# Reading the interface between a minibinder and ThiS

The surface covered by this binder is mostly strand, with hydrophobic side chains bordered by polar and charged ones. It belongs to the target, the thiamine biosynthesis protein ThiS from Flavobacteriaceae. All structures and binding changes here are computed predictions, not observations.

Target sequence: MDTIKVHVNDSTVDLPVKSTINDMLRHLQIAPKGIAIAVNAPAPGAETAVSREIVSRQQWSRYTLSDQQNITIIKATQGG

Starting binder, 68 residues: SKSKEEIIEERSEIAKAILEVYGGLNEEKRKKAYNKFKKQVKEDPEKFEDLDIAIDILKEMLEELKKN

A model of the two together, with the target as the first chain:
Amino acid sequence: MDTIKVHVNDSTVDLPVKSTINDMLRHLQIAPKGIAIAVNAPAPGAETAVSREIVSRQQWSRYTLSDQQNITIIKATQGG
Amino acid sequence: SKSKEEIIEERSEIAKAILEVYGGLNEEKRKKAYNKFKKQVKEDPEKFEDLDIAIDILKEMLEELKKN
């Protein structure tokens, strides 16, 4: 089974190809409540056209991650 | 459950964190986005109590500023 590597904050995570943001959160055992998620270009350090964007929660189940994508998980201090 | 002051403080902090990673805005627009968002939270804290709603409002605001 092929995997991708994504960069989540300061860590690298191996996920199955075609994993979504929701799949990533489940893999990392991170509750989806109380967080924001930003994504950027698939290649780390590349100065390509894609800038860092916030992904709305309603998109997480269909947002497919790419190999070498950089993802920032931002936790609210009060997440409920 | 949360006081208005707690909502204002927490939403200000998450907005700061989001703005540190959000791309495509210069320094001046980042300051404008933060001040605008903070003002809206202060004016109606209950509207921003749901974190997902607050993040979507900020996201929309940032995207508007990026276009202008």

Each round mutates the running best, initially the starting binder, and is compared with it. Residues are the binder's unless labelled as the target's.

## Helix 1 and the adjoining loop

Q: Are isoleucine 14 to leucine, tyrosine 22 to aspartate and glycine 24 to glutamine good or bad news for binding?

A: Very bad news, as predicted. Leu14 keeps target Ala76 but loses target Ile74, and position 22 stops packing against target Glu53. Gln24 and Val21 gain packing, but hydrogen bonds from Gly23 to target Arg52 and Asp56 to target Ser56 disappear, which may outweigh it.

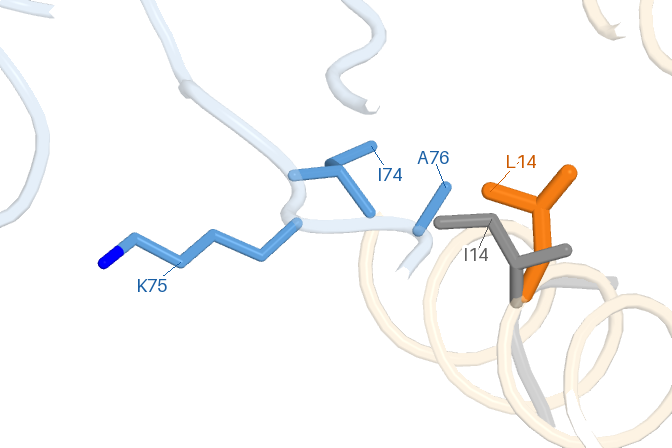
Isoleucine 14 to leucine near target Ile74 and Ala76, with the old side chain gray, the new one orange and target residues blue. These views use one predicted model apiece and draw its polar contacts as dashes; the text goes by what most predictions agree on, which may be fewer bonds.

Q: Do glutamate 10 to glutamine, serine 12 to leucine, tyrosine 22 to aspartate and isoleucine 53 to threonine make a weaker or stronger partner?

A: Weaker, the prediction suggests. Positions 12 and 53 make no lasting contact, and 10 only grazes the target. Losing the tyrosine ring's packing against target Glu53 may contribute.

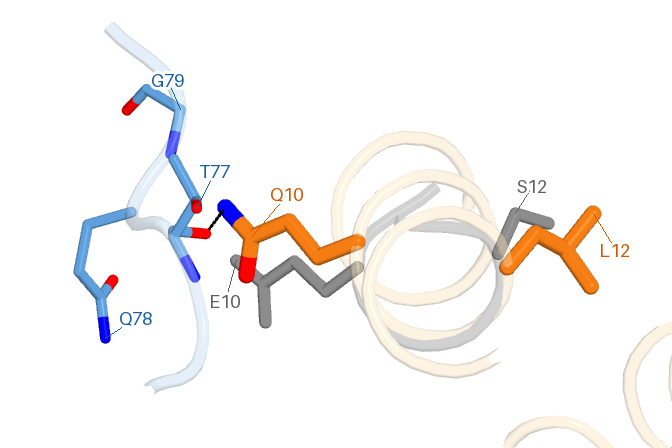
Glutamate 10 to glutamine and serine 12 to leucine, with target Thr77 and Gln78.

Q: What happens to binding with glutamate 9 to lysine, alanine 17 to arginine and tyrosine 22 to aspartate?

A: Predicted binding falls sharply. Of these positions, only 22 has substantial contact beforehand. The variant cannot be placed reliably, so its contacts are unknown.

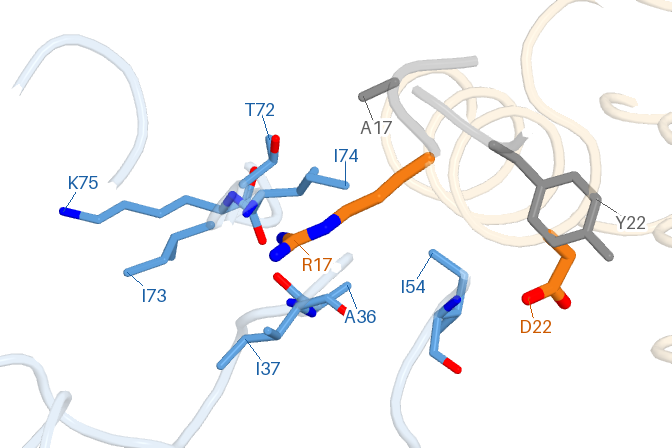
Alanine 17 to arginine and tyrosine 22 to aspartate, overlaid on the earlier pose, with target Ile54 and Ile74.

Q: With arginine 11 to lysine, isoleucine 18 to glutamine, aspartate 52 to asparagine and lysine 66 to threonine, is the complex more or less stable?

A: Far less stable, as modelled, with no dependable arrangement. Ile18 normally nestles against target Ala36, Ile54 and Ile74, a hydrophobic patch that probably suits polar glutamine poorly. Asn52 also lacks the charge for the salt bridge to target Arg57.

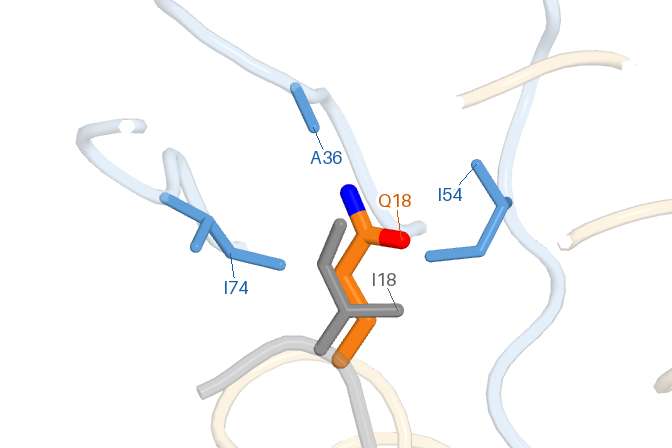
Isoleucine 18 to glutamine, with target Ala36, Ile54 and Ile74.

Q: Would lysine 2 to methionine, glutamate 10 to histidine, valine 21 to alanine and tyrosine 22 to aspartate give a firmer hold?

A: No, a much looser hold is predicted, and placement is uncertain. Shrinking Val21 and Tyr22 together may leave too little surface against target Arg52 and Glu53.

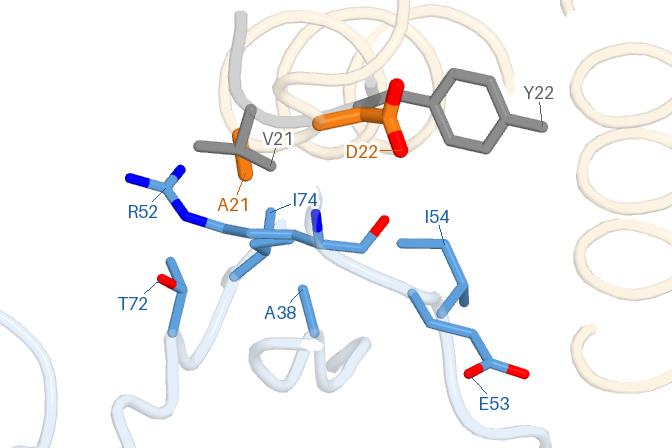
Valine 21 to alanine and tyrosine 22 to aspartate, with target Arg52 and Glu53.

## The contact faces of helices 1 and 4

Q: Are lysine 2 to asparagine, glutamate 10 to histidine, isoleucine 55 to methionine and aspartate 56 to histidine good or bad news?

A: Very bad news for predicted binding. In the running best, Ile55 rests against target Ala36 and Asp56 hydrogen-bonds to target Ser56. Both contacts may suffer, but no trustworthy structure shows this.

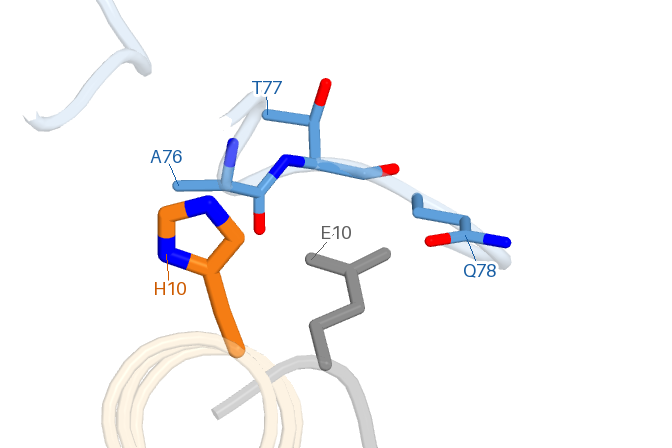
Glutamate 10 to histidine, with target Thr77 and Gln78.

Q: Is a binder with lysine 2 to glutamine, aspartate 56 to threonine and lysine 59 to phenylalanine a weaker or stronger partner?

A: Much weaker, by prediction, with no clear binding position. A rigid ring may fit poorly where flexible Lys59 lies against target Ile54, though the change at 56 could also matter.

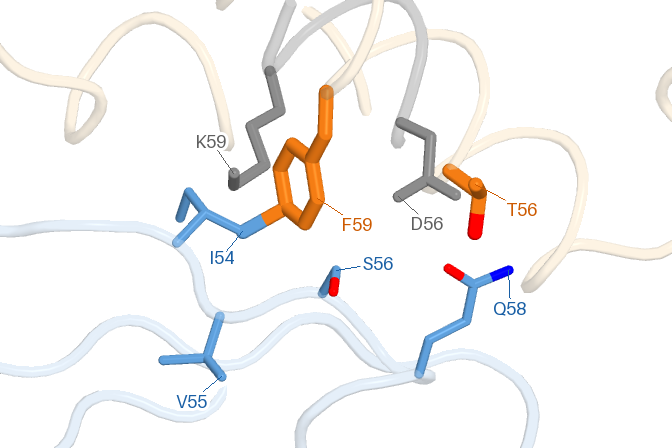
Lysine 59 to phenylalanine and aspartate 56 to threonine, with target Ile54 and Ser56.

Q: How does binding respond to lysine 2 to arginine, glutamate 10 to lysine, alanine 17 to glycine and valine 21 to methionine?

A: Computed binding drops steeply. All four original residues only skim the target and the new geometry is uncertain, so contacts offer no explanation. Glycine may destabilize helix 1.

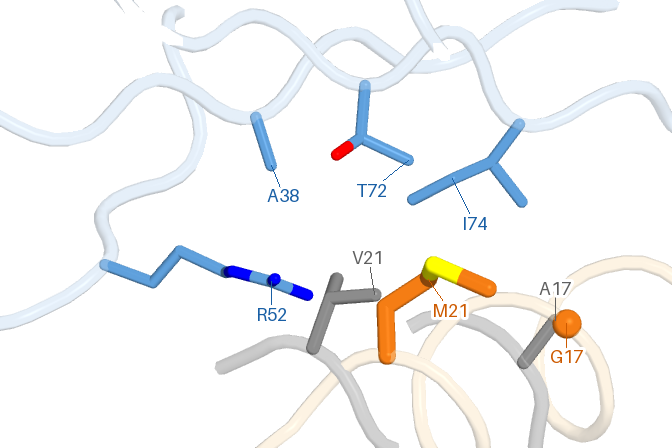
Valine 21 to methionine and alanine 17 to glycine, with target Thr72 and Ile74.

Q: Do lysine 2 to alanine, valine 21 to leucine and lysine 66 to histidine leave the complex more or less stable?

A: Much less stable in the prediction, which settles on no reliable structure. Val21 sits lightly against target Ala38, Arg52, Thr72 and Ile74. Its branched shape may matter, but every replacement so far comes with a mutation of Lys2, among others.

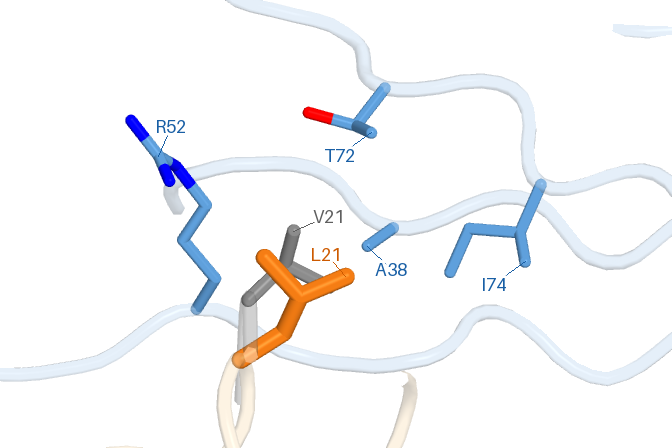
Valine 21 to leucine, with target Ala38, Arg52, Thr72 and Ile74.

Q: Would isoleucine 14 to leucine, alanine 17 to arginine and leucine 51 to proline give a firmer hold?

A: Yes, a firmer hold is predicted, and all three enter the running best. Where Ala17 merely brushes target Ile74, the long Arg17 hydrogen-bonds to the backbone of target Lys75 and Gln78. Leu14 again loses target Ile74, while Pro51 retains packing against target Gly34 and Ala76.

Along helix 4, Asp52 gains a hydrogen bond to the backbone of target Gly34, and Ile55 and Lys59 add packing, though Asp56 loses its bond to target Ser56. The helix may sit more snugly, but no single mutation can take the credit.

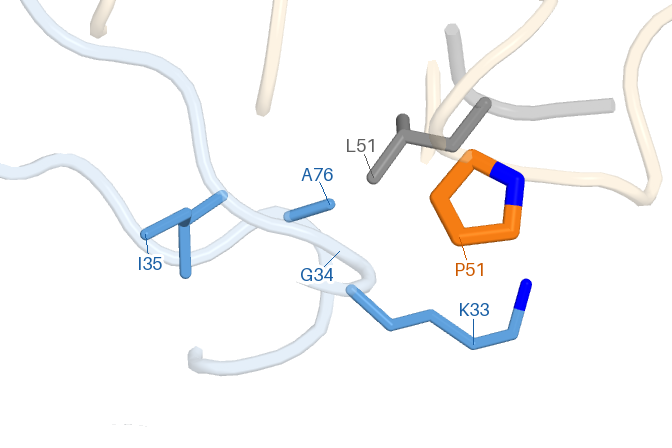
Leucine 51 to proline, with target Gly34 and Ala76.

Q: Are glutamate 10 to phenylalanine, glutamate 13 to glutamine, arginine 17 to aspartate and proline 51 to alanine good or bad news?

A: Neither: predicted binding is about the same, and the running best stays. Arg17's hydrogen bonds vanish and packing at 51 thins, while Phe10 settles against target Thr77. That gain may compensate, or the lost contacts may matter little.

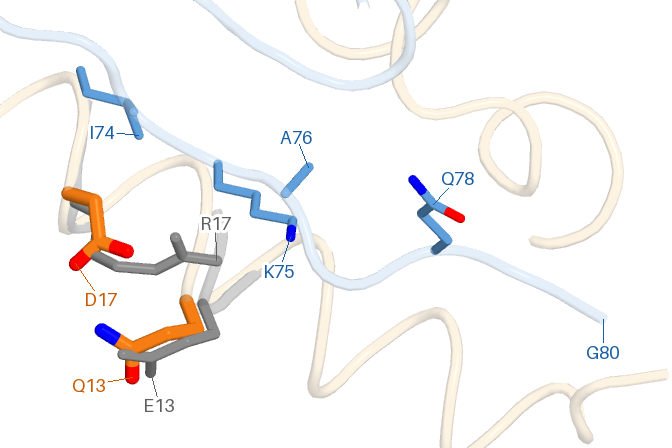
Arginine 17 to aspartate and glutamate 13 to glutamine, with target Ile74, Lys75 and Gln78.

## The loop beside target Arg52

Q: Do tyrosine 22 to aspartate, glycine 24 to glutamine, glutamine 40 to alanine and leucine 62 to methionine make a weaker or stronger partner?

A: Stronger, the prediction suggests, and all four are carried forward. Unlike glycine, Gln24 offers an amide side chain, and it hydrogen-bonds to target Ser51 and the backbone of target Arg52 while packing against target Glu53. Val21 now packs against target Arg52, Thr72 and Ile74, though Lys59 loses target Ser56. Asp22 and Met62 make only glancing contact, and Ala40 has no steady partner.

The same two loop mutations appear in the first round, where Gly23 loses its backbone bond. Here that bond survives, suggesting that their value depends on the surrounding sequence.

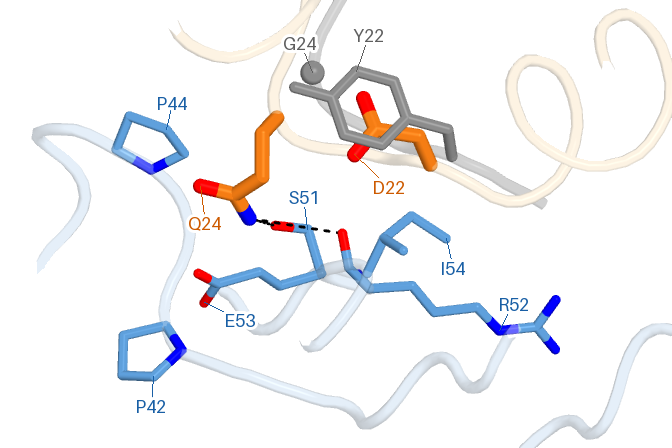
Glycine 24 to glutamine and tyrosine 22 to aspartate, with target Ser51, Arg52 and Glu53.

## Helix 4 and the polar rim

Q: What happens to binding with aspartate 56 to proline, lysine 59 to serine and lysine 66 to glutamine?

A: Predicted binding decreases. Pro56 gives up the salt bridge that Asp56 now makes with target Arg57, although Asp52 gains one, and proline may strain the helix. Short Ser59 loses lysine's packing and hydrogen bond with target Ile54.

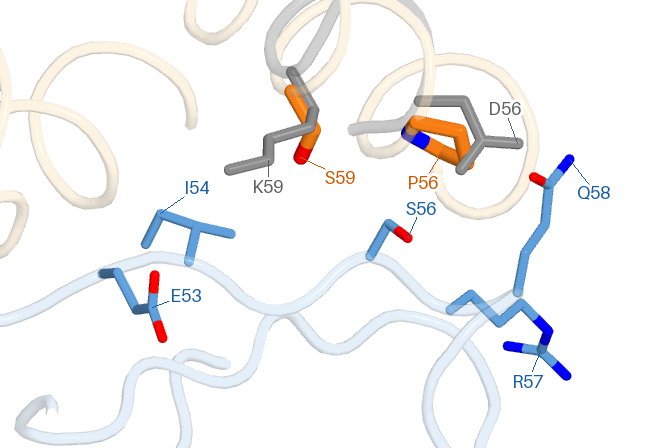
Lysine 59 to serine and aspartate 56 to proline, with target Ile54 and Arg57.

Q: With arginine 11 to leucine, aspartate 52 to asparagine and lysine 66 to leucine, is the complex more or less stable?

A: Less stable, as computed. Contacts explain little: Asn52 keeps aspartate's interactions and neither leucine engages the target. Pro51 loses packing against target Ala76, while Ile55 gains target Gly34.

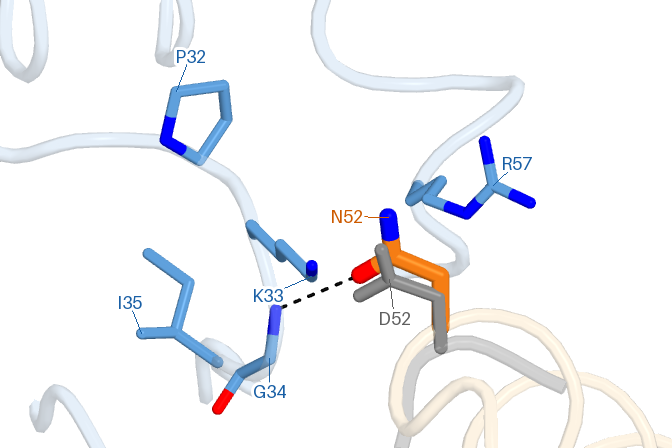
Aspartate 52 to asparagine, with target Lys33, Gly34 and Arg57.

Q: Would glutamate 10 to aspartate, aspartate 22 to histidine, aspartate 52 to phenylalanine and lysine 59 to arginine give a firmer hold?

A: No, the expected hold is far weaker. Phe52 adds packing against target Pro32 and Trp60, but hydrogen bonds disappear from position 52 to target Gly34, 59 to target Ile54, 23 to target Arg52 and 24 to target Ser51. Extra packing apparently cannot replace them.

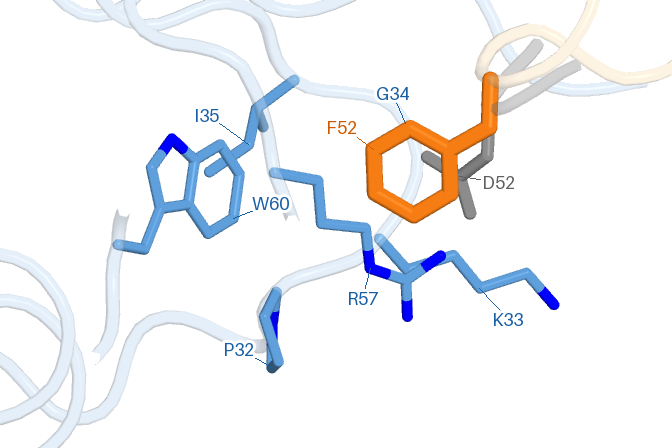
Aspartate 52 to phenylalanine, with target Pro32, Gly34 and Trp60.

Q: Are glutamate 10 to arginine, arginine 17 to lysine, proline 51 to valine and aspartate 56 to threonine good or bad news?

A: Bad news for predicted binding. Lys17 lies against target Ile74 instead of bonding to target Lys75, and the salt bridge with target Arg57 shifts from position 56 to Asp52. Arg10 bonds to the backbone of target Gln78, and Val51 adds target Gly80. These mixed changes leave the cause unclear.

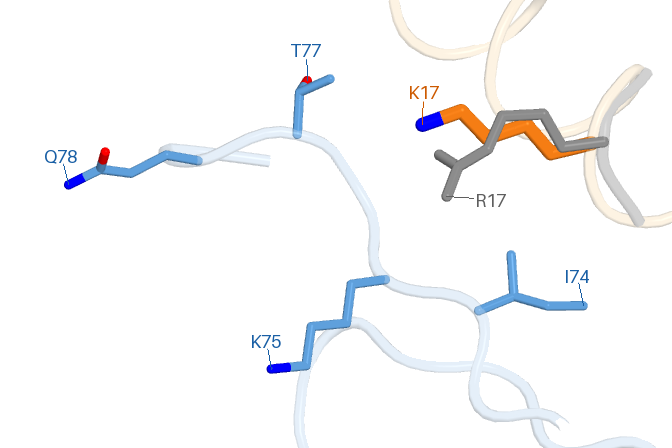
Arginine 17 to lysine, with target Ile74 and Lys75.

## The whole interface

The overall best comes from round 12 and is predicted to bind far better than the start. It carries Leu14, Arg17, Asp22, Gln24, Ala40, Pro51 and Met62.

Final sequence: SKSKEEIIEERSELAKRILEVDGQLNEEKRKKAYNKFKKAVKEDPEKFEDPDIAIDILKEMMEELKKN

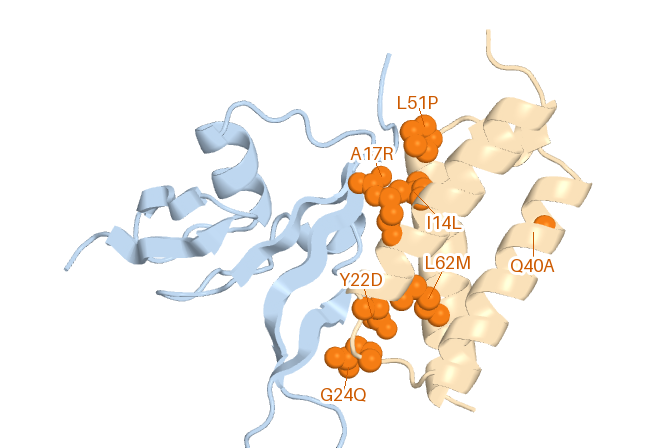
The final complex, with the target pale blue, the binder pale orange and mutated side chains as orange spheres.

The predictions favor a hydrophobic center: Ile18 against target Ala36, Ile54 and Ile74, supported by Val21 and Ile55, with Leu14 and Pro51 against target Ala76.

Around it, they favor hydrogen bonds to the target's backbone, from Gly23 and Gln24 to target Arg52, Asp52 to target Gly34, and Lys59 to target Ile54. Acidic Asp56 complements target Arg57. Arg17 reaches the backbone of target Lys75, though it is replaceable in one combination.

They disfavor combinations that make position 18 polar, replace Val21, Asp56 or Lys59, introduce Asp22 without Gln24, or trade rim hydrogen bonds for bulk. Because every round combines mutations, each of these preferences remains an inference.